# Minibinder mutations against a Zn-ribbon OB-fold protein

The target was a Zn-ribbon domain-containing OB-fold protein from Sphingomonadaceae, possibly a single domain of it. Its site combined strands, neighboring loops and a helical segment near the N-terminus, and the binder was a 79-residue miniprotein.

Target sequence: MIEASPKDLDAPYWAALEQGRLNLPTCKNCGVWHWPPVSRCAECDSWGLDWHDIPLEGEIFSWTRTWHPFGGTEGLEKPFVTVVVAIPAAGNRRLMGLLEGVADTAPVPIGAAVKGRVSHTRYGETEIPTILWHLAARDGDAQ

Starting binder sequence: GRYLLPVFVNLKELEKRDSIPIVTETADGNIFTVTFDKDKKEIRATAKDEDGKEYSATVKSFMRSDDIAFFDIEFEPLN

The two are predicted to dock like this:
């Protein structure tokens, strides 16, 4: 069951994205990374978070490619790739976004290095800050 | 087998439509229809593969900004 009204604990994440930065938190007491943030730390049962600037760099963990439109995708070019990116600099916590710059049928390598840029993506009538990920250039592929 | 899939939903569209089916391709080359259903404040997700085999859903990760929710969902076969 999925709750439709999430907590505001992630407000610093979204605020940092509006400024072009990635912020992720650690437990203030034990230093463990959390994402999504929680009110009480699962490791030490304390509360309180420290937020850190993190490079927009990661590795593809999983993805889906969507060819068929559905409500809220009218402004997206199809196919679009939704991606989960693991962030090594933040304890391999995982972020979701879109993967750009991949040809329509090209395989998307799990584990591939990616870099992100912050943009705004419009989903129907709603626009939010998002990370748009792209594959890091490889020799040979740069031709 | 089990599948871990990132999908997103415009919650305003889900409220308006009550149900949004999403047809998507996974890294394994499988095609799933992931359906989000809204009943009051509850959102449920289910999935079928292209052979009609049904899956249950467990949300592993959740992010939301404004009306847009991103889900990293693990699907397990129901039968």
């Amino acid at each position: 069951m999925i709750e439709a009204s999430p907590k505001d604990l992630d407000a610093p994440y979204w605020a940092a994205l509006e400024q072009g930065r990635l912020n992720l938190p650690t437990c203030k007491n034990c230093g463990v990374w959390h994402w999504p943030p929680v009110s009480r730390c699962a490791e030490c049962d304390s509360w309180g978070l420290d937020w850190h600037d993190i490079p927009l760099e990661g590795e593809i963990f999983s993805w889906t490619r969507t060819w068929h439109p559905f409500g809220g995708t009218e402004g997206l070019e199809k196919p679009f790739v939704t991606v989960v990116v693991a962030i090594p600099a933040a304890g391999n916590r995982r972020l979701m976004g879109l993967l750009e710059g991949v040809a329509d049928t090209a395989p998307v390598p799990i584990g591939a290095a990616v870099k992100g840029r912050v943009s705004h993506t419009r989903y129907g009538e709603t626009e939010i800050p998002t990370i748009l990920w792209h594959l890091a250039a490889r020799d040979g592929d740069a031709q | 087998g089990r599948y871990l899939l990132p999908v997103f939903v415009n919650l305003k569209e889900l409220e308006k439509r009550d149900s949004i089916p999403i047809v998507t391709e996974t890294a394994d080359g499988n095609i799933f229809t992931v359906t989000f259903d809204k009943d009051k404040k509850e959102i449920r997700a289910t999935a079928k593969d292209e052979d009609g085999k049904e899956y249950s859903a467990t949300v592993k990760s959740f992010m939301r900004s404004d009306d847009i929710a991103f889900f990293d969902i693990e699907f397990e076969p129901l039968n």

All structures and outcomes came from prediction, and none was confirmed by experiment. Each candidate was built from and compared with the reference, the best design up to that point.

## Valine 23 to proline

Mutating binder valine 23 to proline made the modelled interface deteriorate sharply. Both residues only grazed target Thr66 and His68, so direct contacts explained little. Proline lacks a backbone NH and may have distorted the binder's second strand, just before Thr24 and Glu25 hydrogen-bonded to the target.

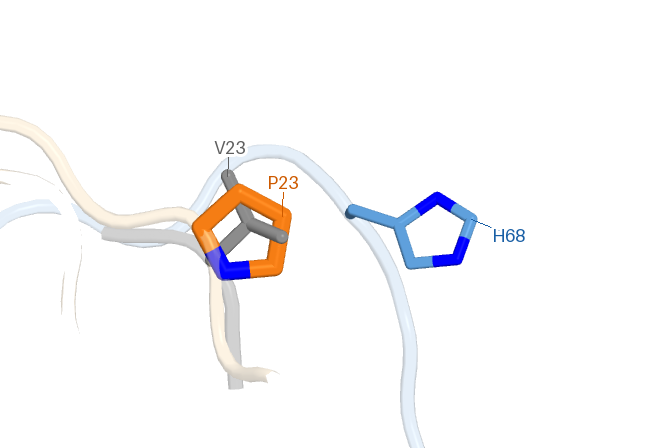
Binder valine 23 to proline near target His68, with the old side chain gray, the new one orange and target residues blue. Dashes in these pictures mark polar contacts in a single prediction; some don't hold up in repeat predictions, and the text doesn't count them.

## Proline 6 to leucine

Binder proline 6 to leucine was computed to be highly unfavorable. The proline, in the first strand, had nestled against target Ser62, Trp63, Thr64, Thr82, Val83 and Val84, with a backbone hydrogen bond to Thr64. Leucine yielded no reliable binding mode, probably because it was too bulky for this enclosed spot.

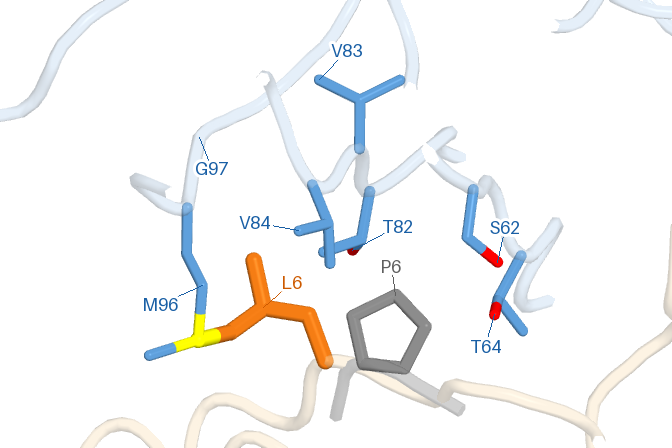
Binder proline 6 to leucine among target Ser62, Thr64, Thr82, Val84 and Met96.

## Glutamate 25 to arginine, alanine 45 to leucine, arginine 64 to valine, isoleucine 68 to alanine

The modelled interface deteriorated greatly with binder glutamate 25 to arginine, alanine 45 to leucine, arginine 64 to valine and isoleucine 68 to alanine. The binder could not be placed with confidence. Previously Glu25 had lain against target Arg65, and Ile68 against target Tyr123, Thr126 and Ile128. Charge repulsion and lost hydrophobic bulk were both plausible, but no mutation was isolated.

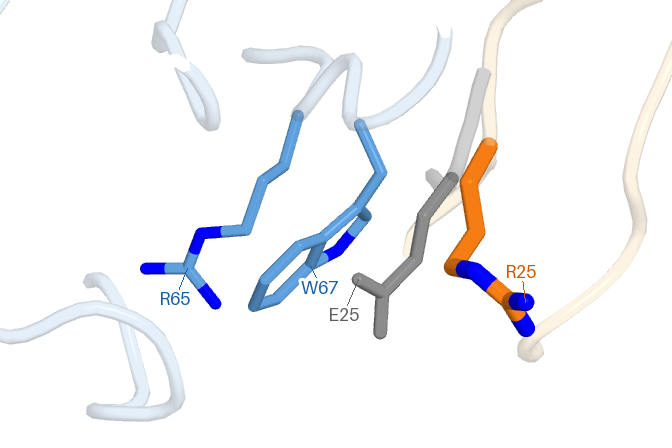
Binder glutamate 25 to arginine, laid onto the earlier design's pose, near target Arg65 and Trp67.

## Alanine 27 to serine, phenylalanine 62 to tyrosine, serine 65 to alanine, isoleucine 68 to glutamate

Combining binder alanine 27 to serine, phenylalanine 62 to tyrosine, serine 65 to alanine and isoleucine 68 to glutamate was computed to be very unfavorable. Again no dependable arrangement emerged. Glutamate would have brought a charge to the largely nonpolar patch around target Tyr123 and Ile128, although the other mutations could also have contributed.

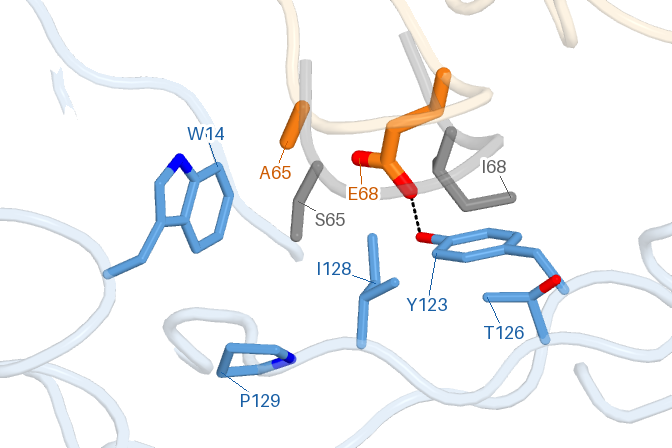
Binder isoleucine 68 to glutamate and serine 65 to alanine near target Trp14, Tyr123, Thr126 and Ile128.

## Methionine 63 to phenylalanine, arginine 64 to lysine, aspartates 67 and 72 to asparagine

With binder methionine 63 to phenylalanine, arginine 64 to lysine, and aspartates 67 and 72 to asparagine, the modelled interface deteriorated severely. Phenylalanine kept methionine's contacts with target Trp14 and Met96 but lost Tyr13 and Trp35, perhaps through its rigidity. Lys64 made no stable contact where arginine had engaged target Ala4 and Trp14. Asn67 still hydrogen-bonded to target Thr126, while Asn72 only brushed Met96. The loss could not be assigned to one mutation.

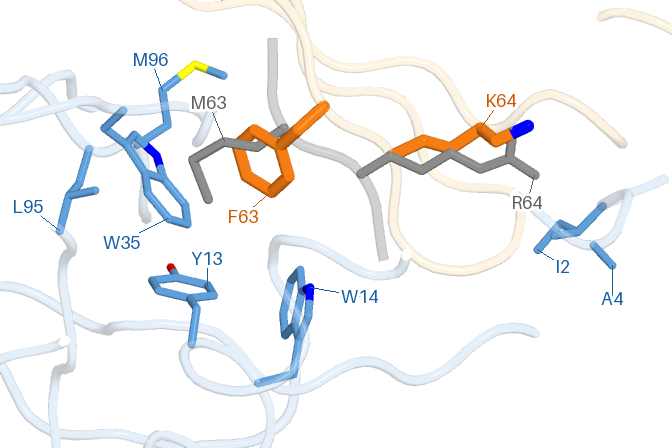
Binder methionine 63 to phenylalanine and arginine 64 to lysine near target Ala4, Tyr13, Trp14, Trp35 and Met96.

## Glutamate 13 to aspartate

Shortening binder glutamate 13 to aspartate was computed to be unfavorable. This helix residue stayed against target Gly71 and even gained a hydrogen bond to the Gly72 backbone. Elsewhere, binder Phe8 lost target Leu76 and binder Asp72 lost target Met96, so a shift in packing may have outweighed the new bond.

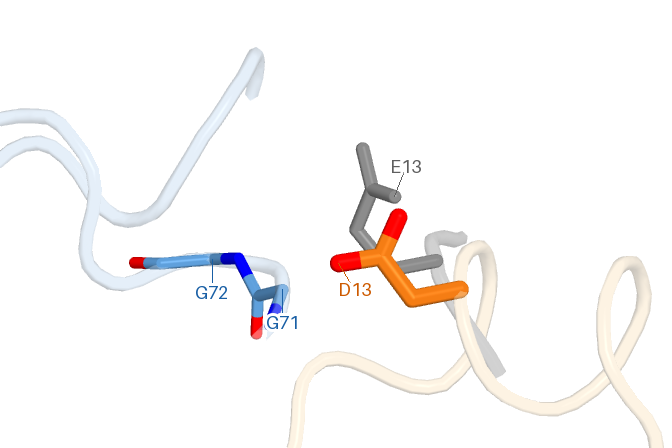
Binder glutamate 13 to aspartate beside target Gly71 and Gly72.

## Asparagine 10 to aspartate, threonine 24 to proline, serine 65 to asparagine, aspartate 72 to leucine

A large deterioration of the modelled interface followed binder asparagine 10 to aspartate, threonine 24 to proline, serine 65 to asparagine and aspartate 72 to leucine. Proline, lacking threonine's hydroxyl, lost the hydrogen bonds to target Thr66 and the Arg65 backbone. Asp10 lost the bond to the target Tyr123 backbone, Asn65 kept serine's contacts, and Leu72 merely grazed target Val84. The missing bonds were a possible cause, but were not tested separately.

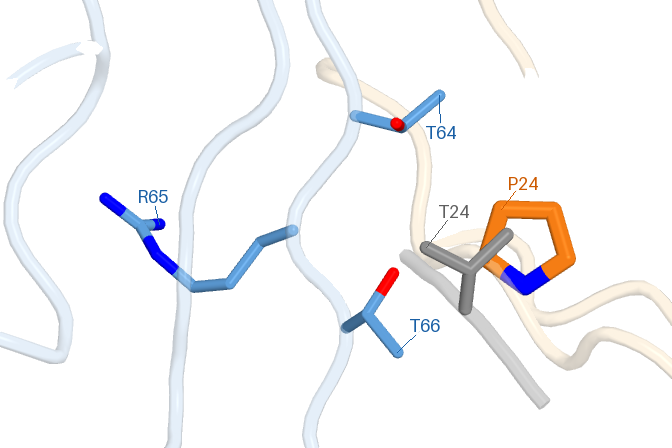
Binder threonine 24 to proline beside target Thr64, Arg65 and Thr66.

## Serine 65 to arginine

Binder serine 65 to arginine improved the modelled interface, and this candidate became the reference. Like serine, the fifth-strand arginine rested on target Trp14 and Ile128, but it also reached target Glu18 to form a salt bridge. A long aliphatic stem with a positive tip appeared to suit this hydrophobic surface bordered by an acid.

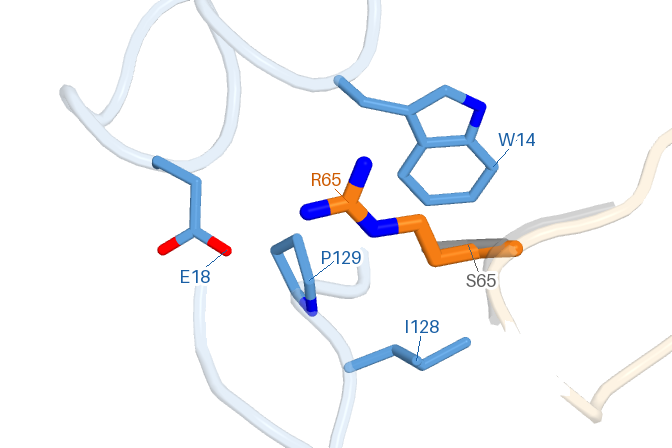
Binder serine 65 to arginine with target Trp14, Glu18 and Ile128.

## Aspartate 72 to isoleucine

Binder aspartate 72 to isoleucine was computed to be favorable and was carried forward. In the reference, this sixth-strand aspartate had hardly reached target Val84 and Met96. Isoleucine settled against Val84, and binder Leu4 gained a backbone hydrogen bond to target Ser62. Replacing a charge with a strand-favoring hydrophobic residue probably suited these nonpolar neighbors.

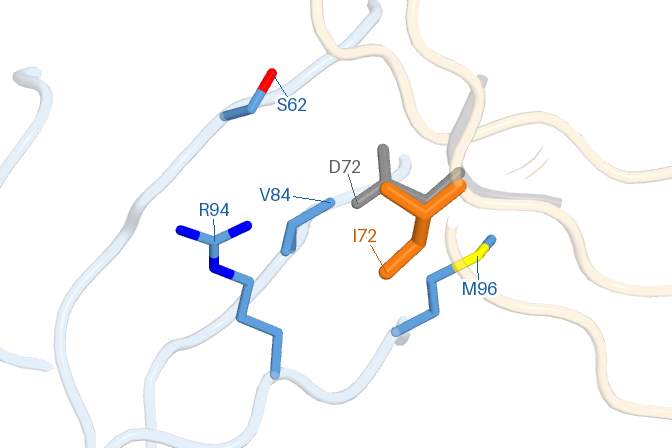
Binder aspartate 72 to isoleucine near target Val84 and Met96.

## Threonine 26 to alanine

Changing binder threonine 26 to alanine left the modelled interface essentially unchanged, and the mutation was not kept. Both residues made only glancing contact with target Trp63, suggesting that this second-strand side chain contributed little in that design.

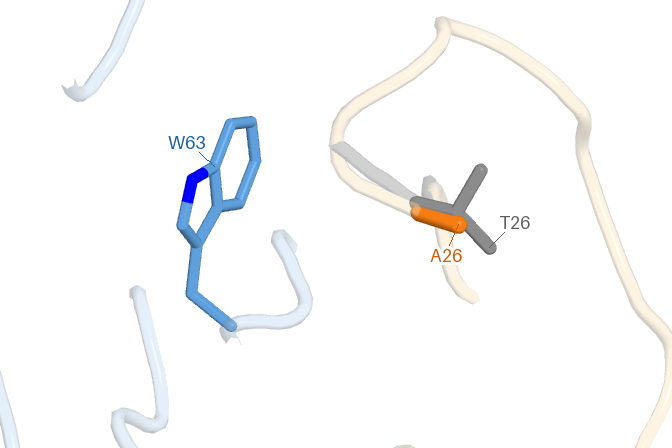
Binder threonine 26 to alanine near target Trp63.

## Leucine 4 to lysine

The modelled interface deteriorated with binder leucine 4 to lysine. Leucine, in the first strand, had lain against target Phe61 and Arg94. Lysine kept Phe61 and the backbone bond to target Ser62, but put a positive charge near Arg94, which probably repelled it. Binder Arg65 also lost its salt bridge to target Glu18.

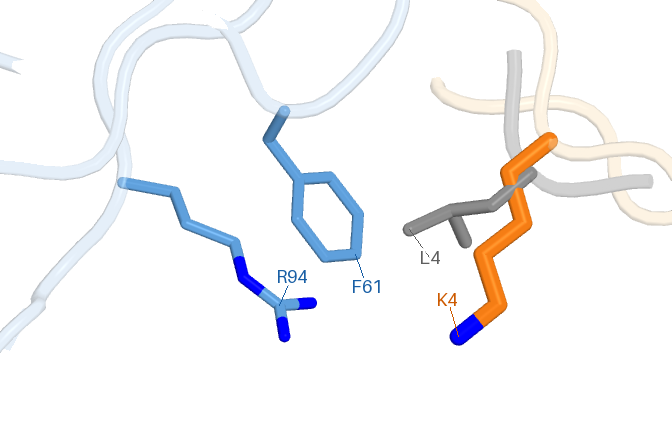
Binder leucine 4 to lysine beside target Phe61 and Arg94.

## Glutamate 25 to glycine

Binder glutamate 25 to glycine was computed to be strongly unfavorable. The backbone hydrogen bond with target Arg65 survived, but packing against that residue disappeared, as did the distant salt bridge to target Glu18. Backbone pairing alone seemed insufficient, and glycine's flexibility may also have loosened the strand.

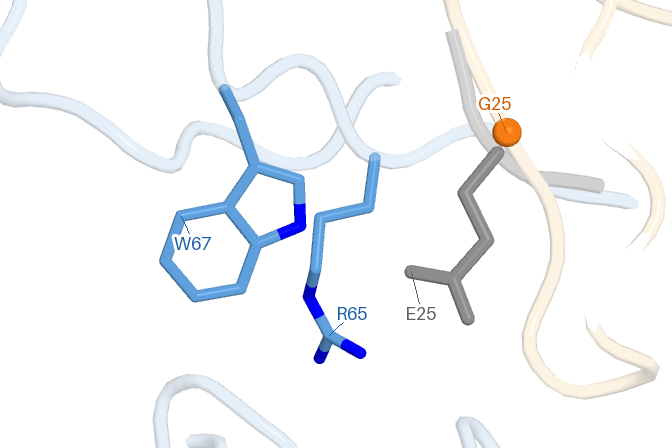
Binder glutamate 25 to glycine near target Arg65 and Trp67.

## Phenylalanine 62 to histidine

Binder phenylalanine 62 to histidine was computed to be about neutral and was not adopted. The fifth-strand phenylalanine had covered target Ile2, Glu3 and Ala4, whereas histidine hydrogen-bonded to the Glu3 backbone. The target's N-terminal tail apparently accepted either kind of contact.

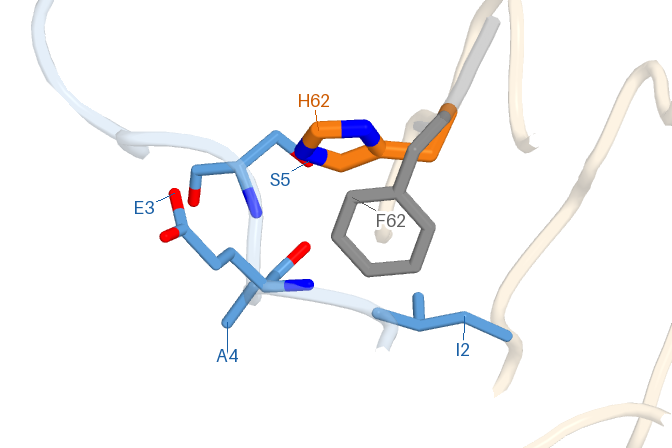
Binder phenylalanine 62 to histidine beside target Ile2, Glu3 and Ala4.

## Proline 6 to serine

Little changed in the modelled interface overall with binder proline 6 to serine, so the reference stayed. Serine gave up most of proline's packing but kept target Met96 and made a backbone hydrogen bond to Thr82, while binder Thr24 gained a bond to target Thr64. Together with the leucine result, this suggested that small size mattered more than the proline ring.

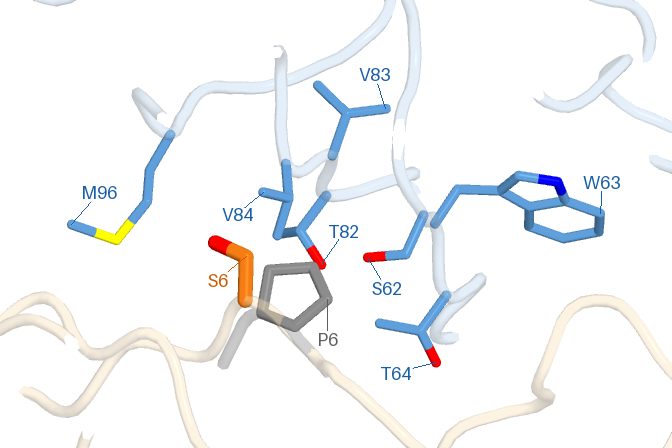
Binder proline 6 to serine among target Thr64, Thr82, Val84 and Met96.

## Leucine 4 to isoleucine, valine 7 to leucine, alanine 27 to arginine, valine 59 to isoleucine

The modelled interface improved with binder leucine 4 to isoleucine, valine 7 to leucine, alanine 27 to arginine and valine 59 to isoleucine, and all were carried forward. Ile4 kept target Phe61 and Ser62 but left Arg94, and Arg27 kept target Ile110 but left Trp63. Leu7 and Ile59 made only marginal contact. Binder Glu25 now formed a salt bridge with target Arg65, and binder Thr26 hydrogen-bonded to the target Trp63 backbone. A better-seated second strand may have explained the gain, though no single mutation could be credited.

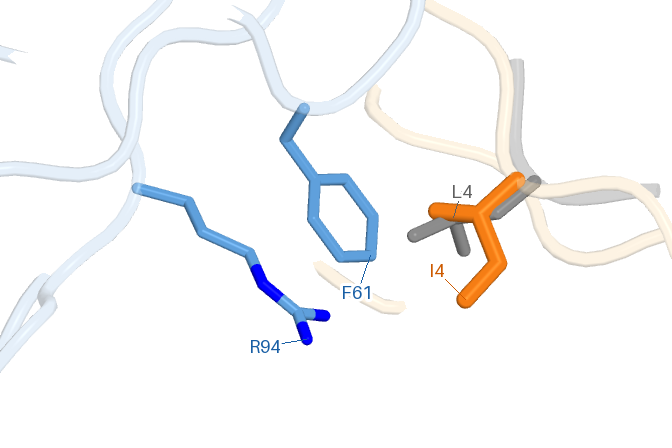
Binder leucine 4 to isoleucine beside target Phe61 and Arg94.

## Phenylalanine 71 to alanine

Trimming binder phenylalanine 71 to alanine made no appreciable difference to the modelled interface, and phenylalanine was retained. Either residue only skimmed target Met96, so this sixth-strand ring seemed dispensable for contact with the target.

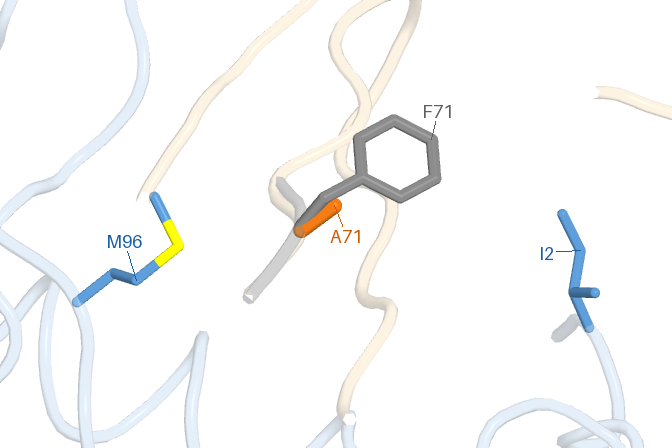
Binder phenylalanine 71 to alanine near target Ile2 and Met96.

## Glutamate 25 to aspartate

Binder glutamate 25 to aspartate caused the modelled interface to deteriorate steeply. Aspartate kept the charge and the backbone bond, yet lost the salt bridge to target Arg65 and the packing on Trp63. The bridge to target Glu18 vanished too. As with glycine, the side chain probably lacked the necessary reach.

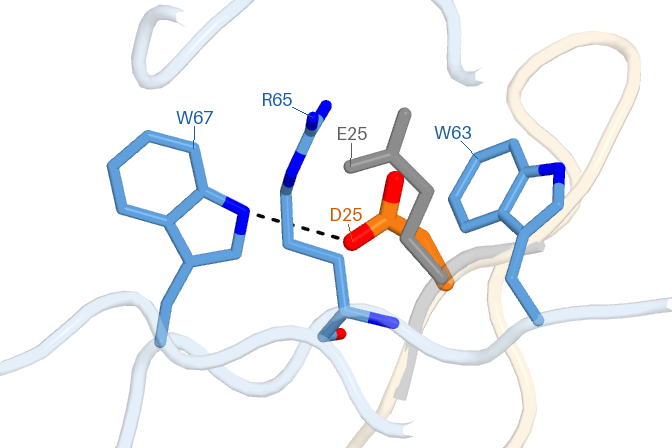
Binder glutamate 25 to aspartate near target Trp63, Arg65 and Trp67.

## Phenylalanine 8 to isoleucine, glutamate 13 to asparagine, glutamate 25 to isoleucine, isoleucine 72 to valine

Together, binder phenylalanine 8 to isoleucine, glutamate 13 to asparagine, glutamate 25 to isoleucine and isoleucine 72 to valine were computed to be highly unfavorable. Ile8 kept target Tyr123 but traded Phe70, Thr73 and Phe80 for Thr82 and Met96. Ile25 lost both the salt bridge and the backbone bond to target Arg65. Val72 no longer reached target Val84, while Asn13 stayed on Gly71. Any of these mutations could have contributed.

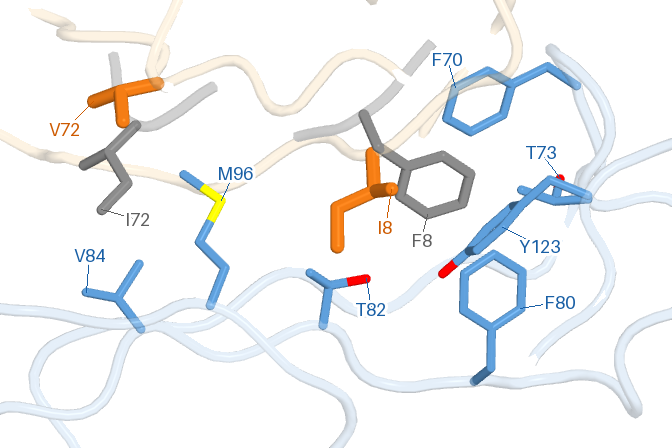
Binder phenylalanine 8 to isoleucine and isoleucine 72 to valine among target Phe70, Phe80, Val84, Met96 and Tyr123.

## The best design and what the target favored

The best design combined serine 65 to arginine and aspartate 72 to isoleucine with the group that introduced Ile4, Leu7, Arg27 and Ile59. Its interface was confidently predicted and computed to be far more favorable than the starting one.

Final binder sequence: GRYILPLFVNLKELEKRDSIPIVTETRDGNIFTVTFDKDKKEIRATAKDEDGKEYSATIKSFMRRDDIAFFIIEFEPLN

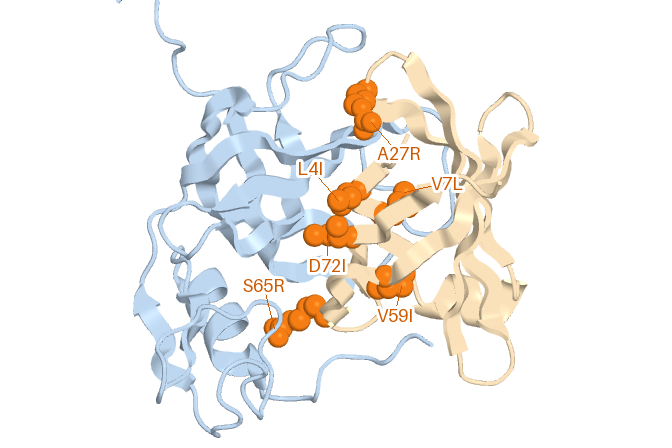
The whole final complex, with the target pale blue, the binder pale orange and side chains differing from the start as orange spheres.

The predictions favored binder strands that hydrogen-bonded along target Ser62 to Thr66, with a small residue at binder position 6 and an uncharged hydrophobic one at position 4. They also favored glutamate at 25 facing target Arg65, arginine at 65 reaching target Glu18, and isoleucine at 72 against target Val84 and Met96.

Binder Phe8, Thr24, Met63 and Ile68 also carried the modelled interface, though they were changed only in groups. They supplied, respectively, a ring for target Phe70 and Phe80, a hydroxyl for Thr66, a flexible chain for Tyr13, Trp14 and Trp35, and nonpolar bulk for Tyr123 and Ile128. Binder positions 26, 62 and 71 tolerated the substitutions tried. The predictions argued against bulk at binder position 6, proline at 23, a shortened side chain at 13 or 25, and a positive charge beside target Arg94.